# Side-chain swaps in a minibinder against a phosphoesterase

The target is a phosphoesterase from Planctomycetota.

Target sequence: MTRIAIVSDTHGHVPNTLAAIERLGRLDVSQVIHCGDIGSASIVPLFESWPTHFVFGNVDGNEASLRMAIADAGQTCHERFGELELDGRRIAFLHSDDARRFRSVIDSQEYDLVCYGHTHSAEHHHDGETLVLNPGALYRAQPHTLAVVDLPELTVESIVV

Starting binder: MLTEEEREFFKELREEFNLIFVKGLVELRRYAKKNGFSKEDSYEVVKVFGLMSRAFEEAIEKYEKKQ

Backbone model:
Amino acid sequence: MTRIAIVSDTHGHVPNTLAAIERLGRLDVSQVIHCGDIGSASIVPLFESWPTHFVFGNVDGNEASLRMAIADAGQTCHERFGELELDGRRIAFLHSDDARRFRSVIDSQEYDLVCYGHTHSAEHHHDGETLVLNPGALYRAQPHTLAVVDLPELTVESIVV
Amino acid sequence: MLTEEEREFFKELREEFNLIFVKGLVELRRYAKKNGFSKEDSYEVVKVFGLMSRAFEEAIEKYEKKQ
């Protein structure tokens, strides 16, 4: 059994991100996926306690600075689309600001889980065999949330931050 | 409403503060781990830094939002 955390849309907001880090420290997760709109290089080292996978969102214009911060922290930058296989499950993650790509990834039915951000709205639903999940946002959302997913079961828990 | 110059001022102010602030937190947590401090001590440090970060943000917003 593998437990992962999904976070998104930090927008450079250190106070809310630190609140999420505190919550994550108590959740016994093995990895973190950040679905974009990181917002600032300062966000990256806050996730040092876990292997963390980042994609860029629509506000992440200074990609060189973000790539450097991610590499310096020993973490993984997936540019604008990431994929993993964990505990027999195929996982895609992207910000979804490219709506055509987002739709195409879901319609492909190649993934058990597709994680996204952008809308700042926590939700999950099935589209065919694929679980589609937005963890919510750590900035400009009410409430601020993150998601925990248990693998291989694909059990989702929304965590208020 | 903020001018472009004022927006840049507040953006840079946050970026400079957060750069030093986050580096301090990370270095302090690494020191604690190397020297055998507990996970509970680390949770408390993150909580304290979270409060400090929120206080800084509130102070900045006071001047940013009154323009």
């Amino acid at each position: 059994m593998t437990r992962i955390a999904i976070v998104s849309d930090t927008h450079g907001h250190v106070p809310n991100t630190l609140a999420a880090i505190e919550r994550l420290g108590r959740l016994d997760v093995s990895q973190v996926i950040h679905c974009g709109d990181i917002g600032s290089a300062s966000i990256v080292p806050l996730f040092e306690s876990w292997p963390t996978h980042f994609v860029f969102g629509n506000v992440d214009g200074n990609e060189a600075s973000l790539r450097m911060a991610i590499a310096d922290a020993g973490q993984t930058c997936h540019e604008r689309f990431g994929e993993l296989e964990l505990d027999g499950r195929r996982i895609a993650f992207l910000h979804s600001d490219d709506a055509r790509r987002f739709r195409s990834v879901i319609d492909s039915q190649e993934y058990d889980l597709v994680c996204y951000g952008h809308t700042h709205s926590a939700e999950h639903h099935h589209d065919g065999e694929t679980l589609v999940l937005n963890p919510g946002a750590l900035y400009r959302a009410q409430p601020h949330t993150l998601a925990v997913v248990d693998l291989p079961e694909l059990t989702v828990e929304s965590i208020v931050v | 409403m903020l001018t472009e110059e004022e927006r840049e001022f507040f953006k840079e102010l946050r970026e400079e503060f957060n750069l030093i602030f986050v580096k301090g937190l990370v270095e302090l947590r690494r020191y604690a781990k190397k020297n055998g401090f507990s996970k509970e001590d680390s949770y408390e440090v993150v909580k304290v830094f979270g409060l400090m970060s929120r206080a800084f943000e509130e102070a900045i917003e006071k001047y940013e939002k009154k323009q």

All structures and binding outcomes here are computed predictions, and none is an experimental measurement.

Design 1. The starting binder, our first reference, takes three swaps: Leu25 to Ala in helix 1, and Tyr43 to Phe and Ser53 to Ala in helix 2. Predicted affinity rises sharply. Ala25 only grazes target Leu18, which the leucine pressed against. Phe43 gives up a hydrogen bond to the backbone of target Gly25 and trades contact with target Arg26 for Trp50, a good partner for a nonpolar ring. Ala53 keeps the contact with target Pro15, and binder Arg29 gains a salt bridge to target Glu48. The helices may be seating better, though no single swap can take the credit. All three carry forward into the new reference.

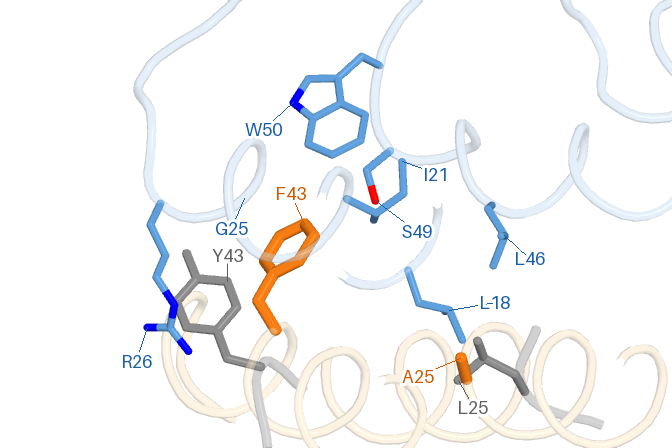
Tyr43 to Phe and Leu25 to Ala near target Leu18, Gly25 and Trp50, with old side chains gray, new ones orange and target residues blue. Dashes in these pictures mark polar contacts in a single prediction; only those that persist from model to model count as bonds in the text.

Design 2. The swaps are Arg29 to Gln, Glu40 to Val and Arg54 to Leu. I'd call this a heavy loss for predicted binding. Gln29 still hydrogen-bonds to target Ser49 and reaches the backbone of target Leu46, but a neutral amide cannot keep the salt bridge to Glu48. Leu54 stays against target Pro15 while losing the hydrogen bond to Asn16. Position 40 is marginal either way, so the two arginines are the likelier losses.

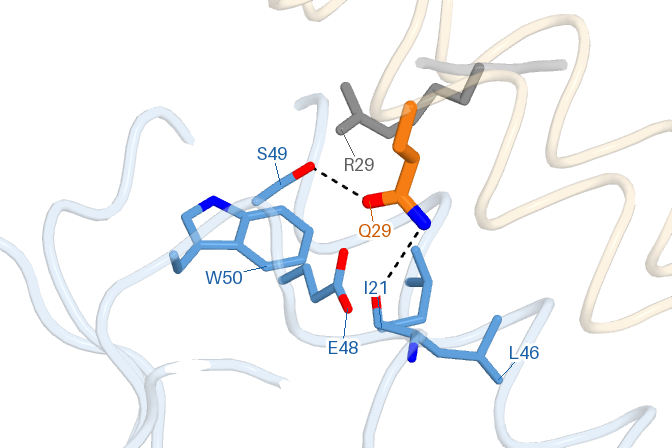
Arg29 to Gln beside target Leu46, Glu48 and Ser49.

Design 3. With Val22 to Ala, Ala25 to Val and Arg29 to Phe, all in helix 1, binding is expected to fall far below the reference. Ala22 is too short to keep the valine's packing against target Val14 and Leu46. Phe29 forfeits the polar bonds to target Glu48 and Ser49. Val25 adds contact with target Leu18 and Leu46, but the package still loses.

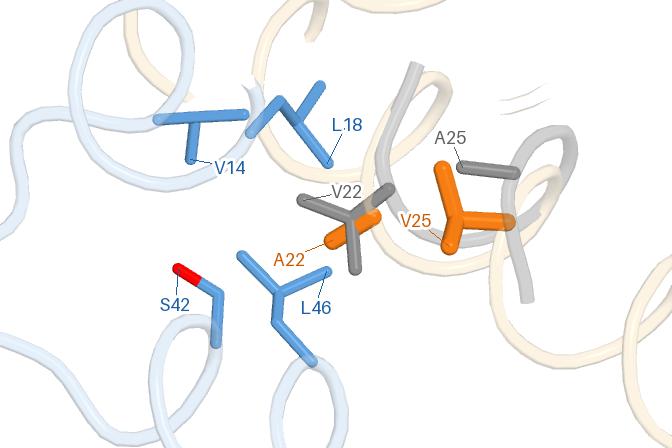
Val22 to Ala and Ala25 to Val among target Val14, Leu18 and Leu46.

Design 4. For Arg30 to Asp, Arg54 to Tyr and Glu57 to Tyr, the predicted change in binding is a large decrease. Asp30 puts a negative charge beside target Glu48, where there was a salt bridge, and binder Arg29 loses its bridge too. Tyr54 preserves the hydrogen bond to target Asn16, and Tyr57 lies against target His13 and Pro15. Charge repulsion is therefore the most plausible culprit.

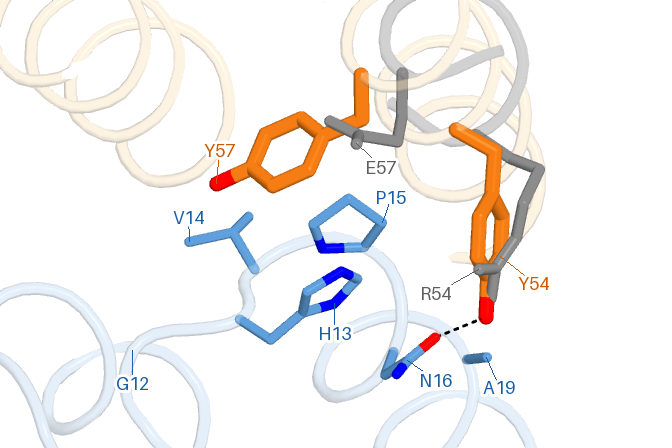
Arg54 to Tyr and Glu57 to Tyr near target His13, Pro15 and Asn16.

Design 5. Glu12 to Ser, Asp41 to Ala and Lys47 to Arg probably leave the binder holding on about as tightly, by prediction. Binder positions 12 and 41 have no lasting contact with the target, and Arg47 rests against target Glu22 as the lysine did. Binder Glu57 picks up a hydrogen bond to target His13 with no evident net benefit. The reference stays.

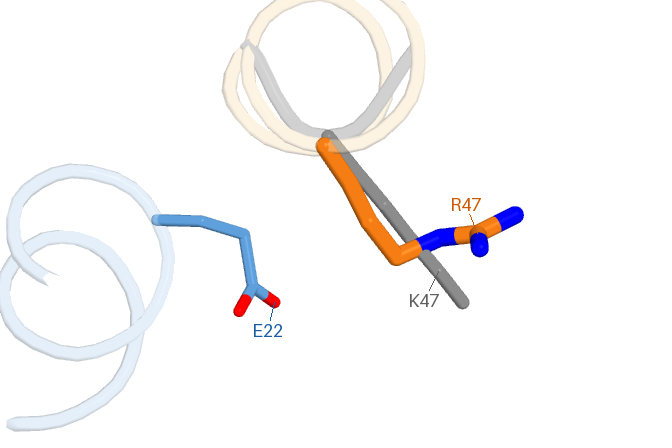
Lys47 to Arg beside target Glu22.

Design 6. With Asp41 to Val and Ser42 to Gln in helix 2, predicted affinity rises. Neither position makes steady contact with the target, before or after. Binder Phe43 gains contact with target Ile21, and binder Glu57 engages target His13, but both also happened in design 5 without a gain. The contacts thus don't explain the result, and an indirect effect on the helix is only a guess. Both swaps join the reference.

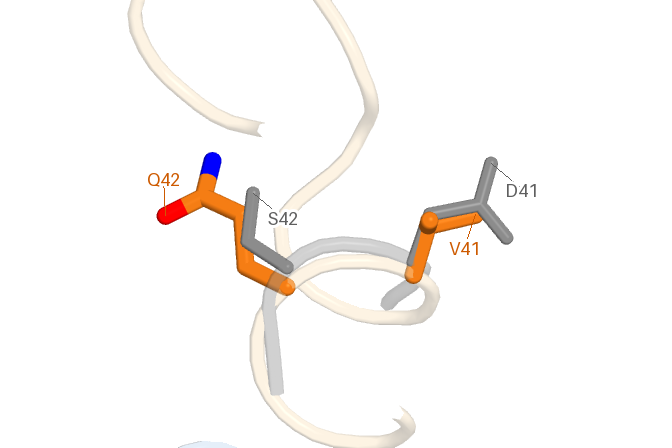
Asp41 to Val and Ser42 to Gln, with no target residue close enough to draw.

Design 7. I'd call Val26 to Asp with Glu57 to Ser a loser for predicted binding. Val26, in helix 1, covers target Pro45 and Leu46. Asp26 leaves that nonpolar patch and brings its charge close to target Glu48. In helix 2, the short Ser57 loses the hydrogen bond to target His13 and hardly reaches Pro15. Either swap could be responsible.

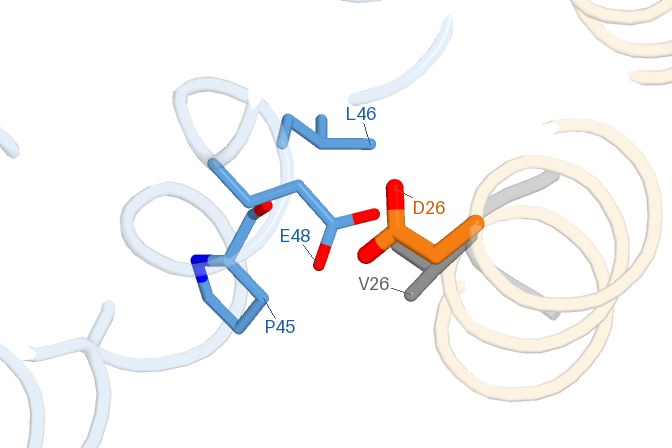
Val26 to Asp near target Pro45, Leu46 and Glu48.

Design 8. Once Val26 to Ala, Phe43 to Gln and Glu44 to Gln are made, binding is expected to drop steeply. Ala26 loses target Pro45 and Leu46. Gln43 sits against target Gly25 and Arg26, without the ring's contacts to Ile21 and Trp50. Gln44 gives up a salt bridge to target Arg26. Stripping nonpolar contact from both helices at once probably costs the most.

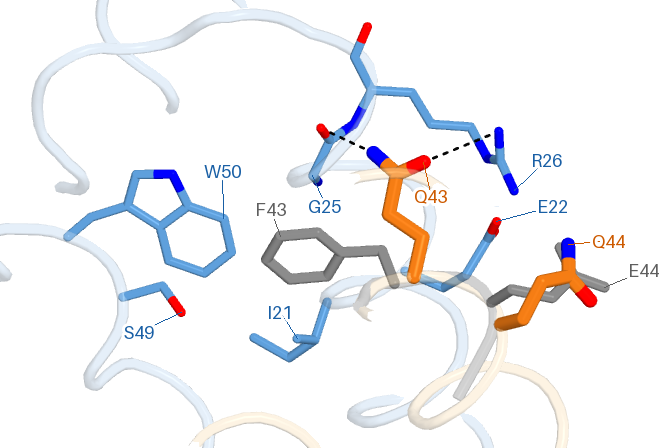
Phe43 to Gln and Glu44 to Gln near target Ile21, Gly25, Arg26 and Trp50.

Design 9. For Arg30 to Lys and Ala53 to Leu, the computed change in binding is a large decrease. Lys30 keeps the positive charge yet scarcely meets target Glu48, suggesting that arginine's reach and broad tip matter. Leu53 adds target Val14 to its Pro15 contact, while binder Glu57, one turn along, loses target His13. The larger side chain may be wedging this end of helix 2 away.

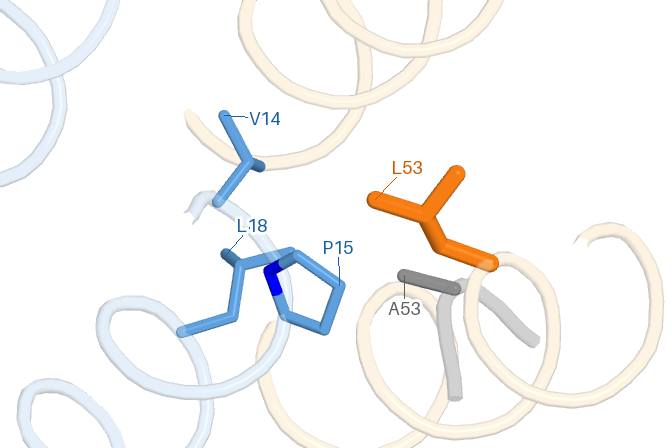
Ala53 to Leu beside target Val14, Pro15 and Leu18.

Design 10. Tyr31 to Lys, Glu44 to Gly and Lys66 to Ala probably leave predicted binding as tight as before. Binder positions 31 and 66 make no regular contact with the target. Gly44 removes the salt bridge to target Arg26, so that pair looks dispensable, as exposed salt bridges often are. This also makes Gln44 a less likely cause of the drop in design 8. The reference is unchanged.

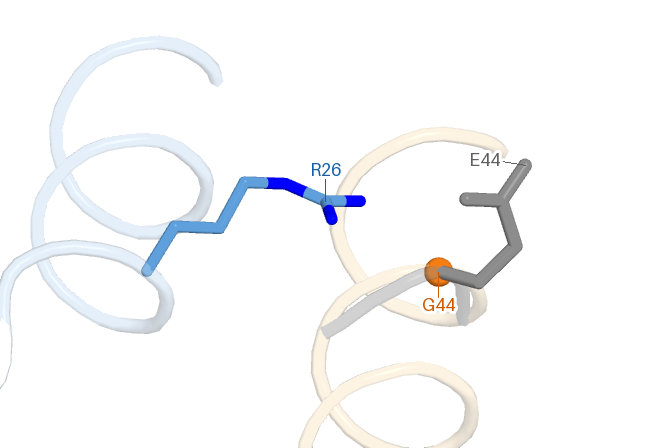
Glu44 to Gly beside target Arg26.

Design 11. With Asn18 to Val, Glu44 to Gln and Glu57 to Asp, predicted affinity falls. Val18, in helix 1, touches target Val14 as the asparagine did. Gln44 loses the apparently optional bridge to target Arg26, which binder Glu40 takes over. Suspicion falls on Asp57, which has the same charge as glutamate but is one carbon shorter, and loses both the hydrogen bond to target His13 and the contact with Pro15.

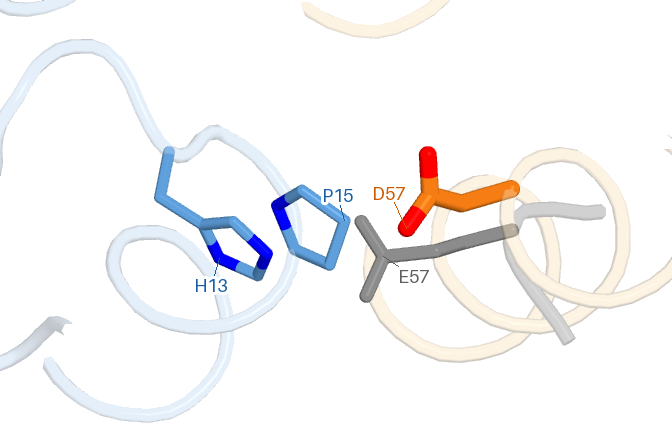
Glu57 to Asp near target His13 and Pro15.

Design 12. I'd call Phe21 to Tyr, Val26 to Ser and Phe43 to Leu a major loss for predicted binding. Either ring at binder position 21 only brushes target Val14 and Leu18. Ser26 hydrogen-bonds to target Glu48 but abandons Pro45 and Leu46. Leu43, although nonpolar, misses target Ile21 and Trp50 just as glutamine did, which suggests that this site needs the ring's shape.

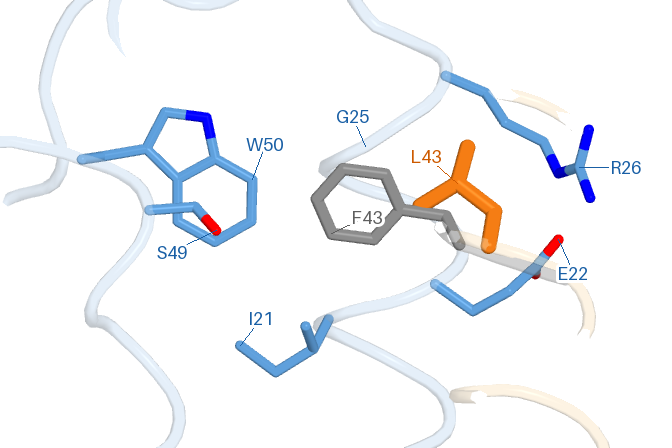
Phe43 to Leu near target Ile21, Gly25, Arg26 and Trp50.

Design 13. With Arg29 to Gln and Glu57 to Leu, binding is expected to decrease relative to the reference. Gln29 loses the salt bridge to target Glu48 and this time only skims Ser49. Leu57 keeps the packing against target His13 and Pro15 but cannot form a hydrogen bond. Each swap removes a polar interaction, and their costs cannot be separated.

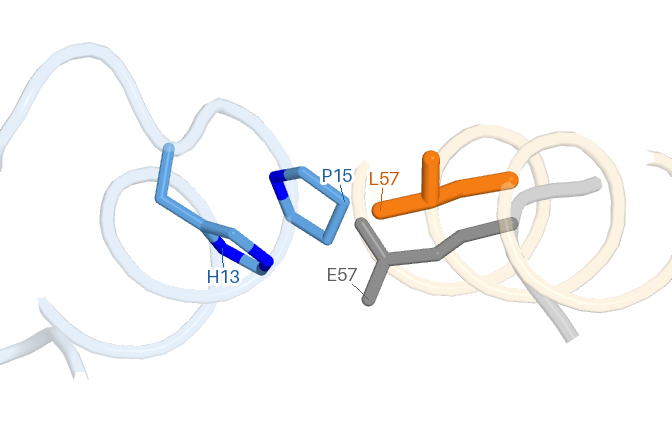
Glu57 to Leu beside target His13 and Pro15.

Design 14. For Asn18 to Gln and Val46 to Met, the predicted change in binding is a decrease. Gln18 retains the contact with target Val14. In helix 2, Met46 keeps target Ile21 but loses Glu22, while binder Val26 slips off target Leu46 and binder Glu57 off target Pro15. The long methionine may fit less well than compact valine, shifting the binder.

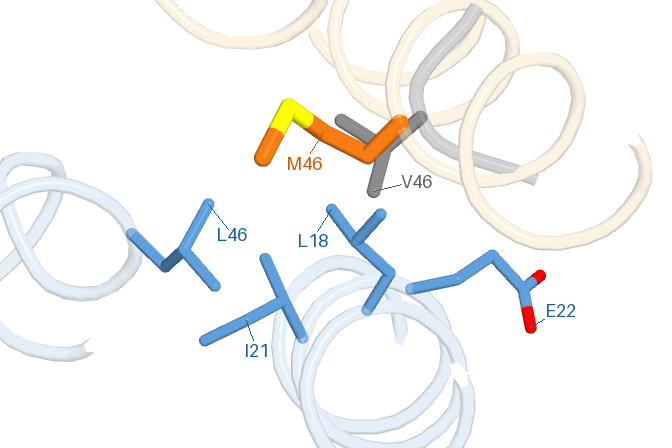
Val46 to Met among target Leu18, Ile21, Glu22 and Leu46.

Design 15. Leu19 to Ile, Ala25 to Ile and Arg29 to Pro probably leave the binder much less tightly bound, according to the prediction. Binder position 19 had little contact to lose, and Ile25 gains packing against target Leu18 and Leu46. Pro29, however, loses target Glu48 and Ser49, and neighboring Arg30 also lets go of the glutamate. Proline lacks the backbone NH that a helix relies on, so it may distort this part of helix 1.

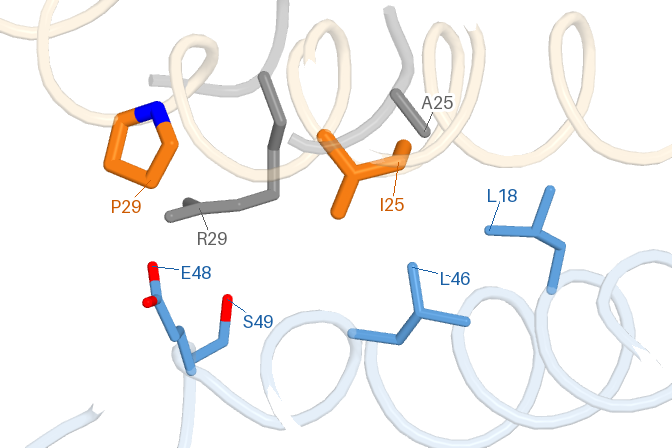
Ala25 to Ile and Arg29 to Pro near target Leu18, Leu46, Glu48 and Ser49.

Design 16. With Arg14 to Glu, Glu44 to Gly and Lys47 to Arg, predicted affinity stays about level. Binder position 14 has no stable target contact with either charge. Arg47 again lies against target Glu22, and losing the bridge from binder position 44 to target Arg26 again carries no evident cost. None of these swaps is kept.

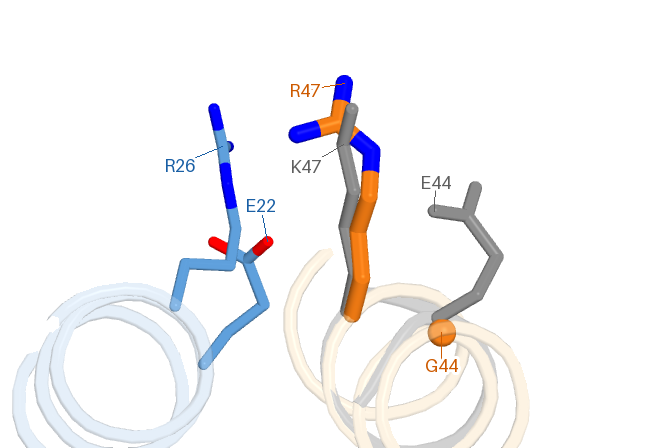
Lys47 to Arg and Glu44 to Gly near target Glu22 and Arg26.

The best overall is design 6, which carries Leu25 to Ala, Asp41 to Val, Ser42 to Gln, Tyr43 to Phe and Ser53 to Ala. It is predicted to bind far better than the starting binder, with a confidently modelled interface.

Final binder: MLTEEEREFFKELREEFNLIFVKGAVELRRYAKKNGFSKEVQFEVVKVFGLMARAFEEAIEKYEKKQ

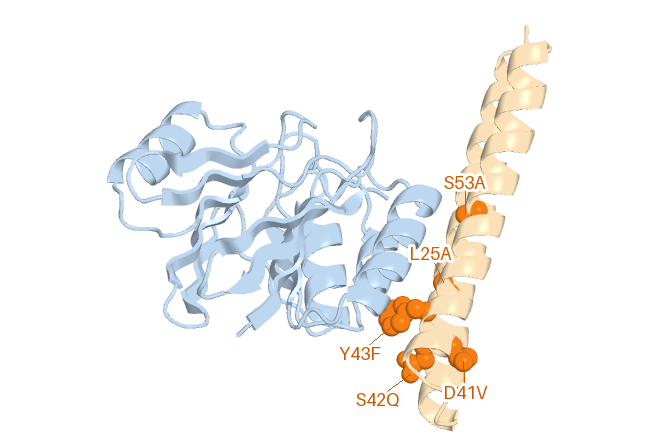
The final complex, with the target pale blue, the binder pale orange and side chains that differ from the start as orange spheres.

What does this target want? The swaps came in groups, so preferences at single positions are inferences. On helix 1, the predictions favor valines at 22 and 26 to cover target Val14, Pro45 and Leu46, with Asn18 also against target Val14. They favor arginines at 29 and 30 to engage target Glu48 and Ser49.

On helix 2, they favor Phe43 across target Ile21, Gly25 and Trp50, and a compact Val46 against target Ile21 and Glu22, with lysine or arginine at 47. Binder Arg54 and Glu57 supply side chains long enough to lie against target Pro15 and hydrogen-bond to Asn16 and His13, respectively. Alanine is favored at binder positions 25 and 53, where extra contact from larger residues never came with better predicted binding. Val41 and Gln42 are worth keeping as a pair, though their benefit is unexplained, while binder positions 12, 14, 31, 44 and 66 appear tolerant.

The predictions argue against acidic residues near target Glu48, proline at binder position 29, small or polar replacements for the binder's Val22 and Val26, loss of the ring at 43, and a shorter side chain at 57.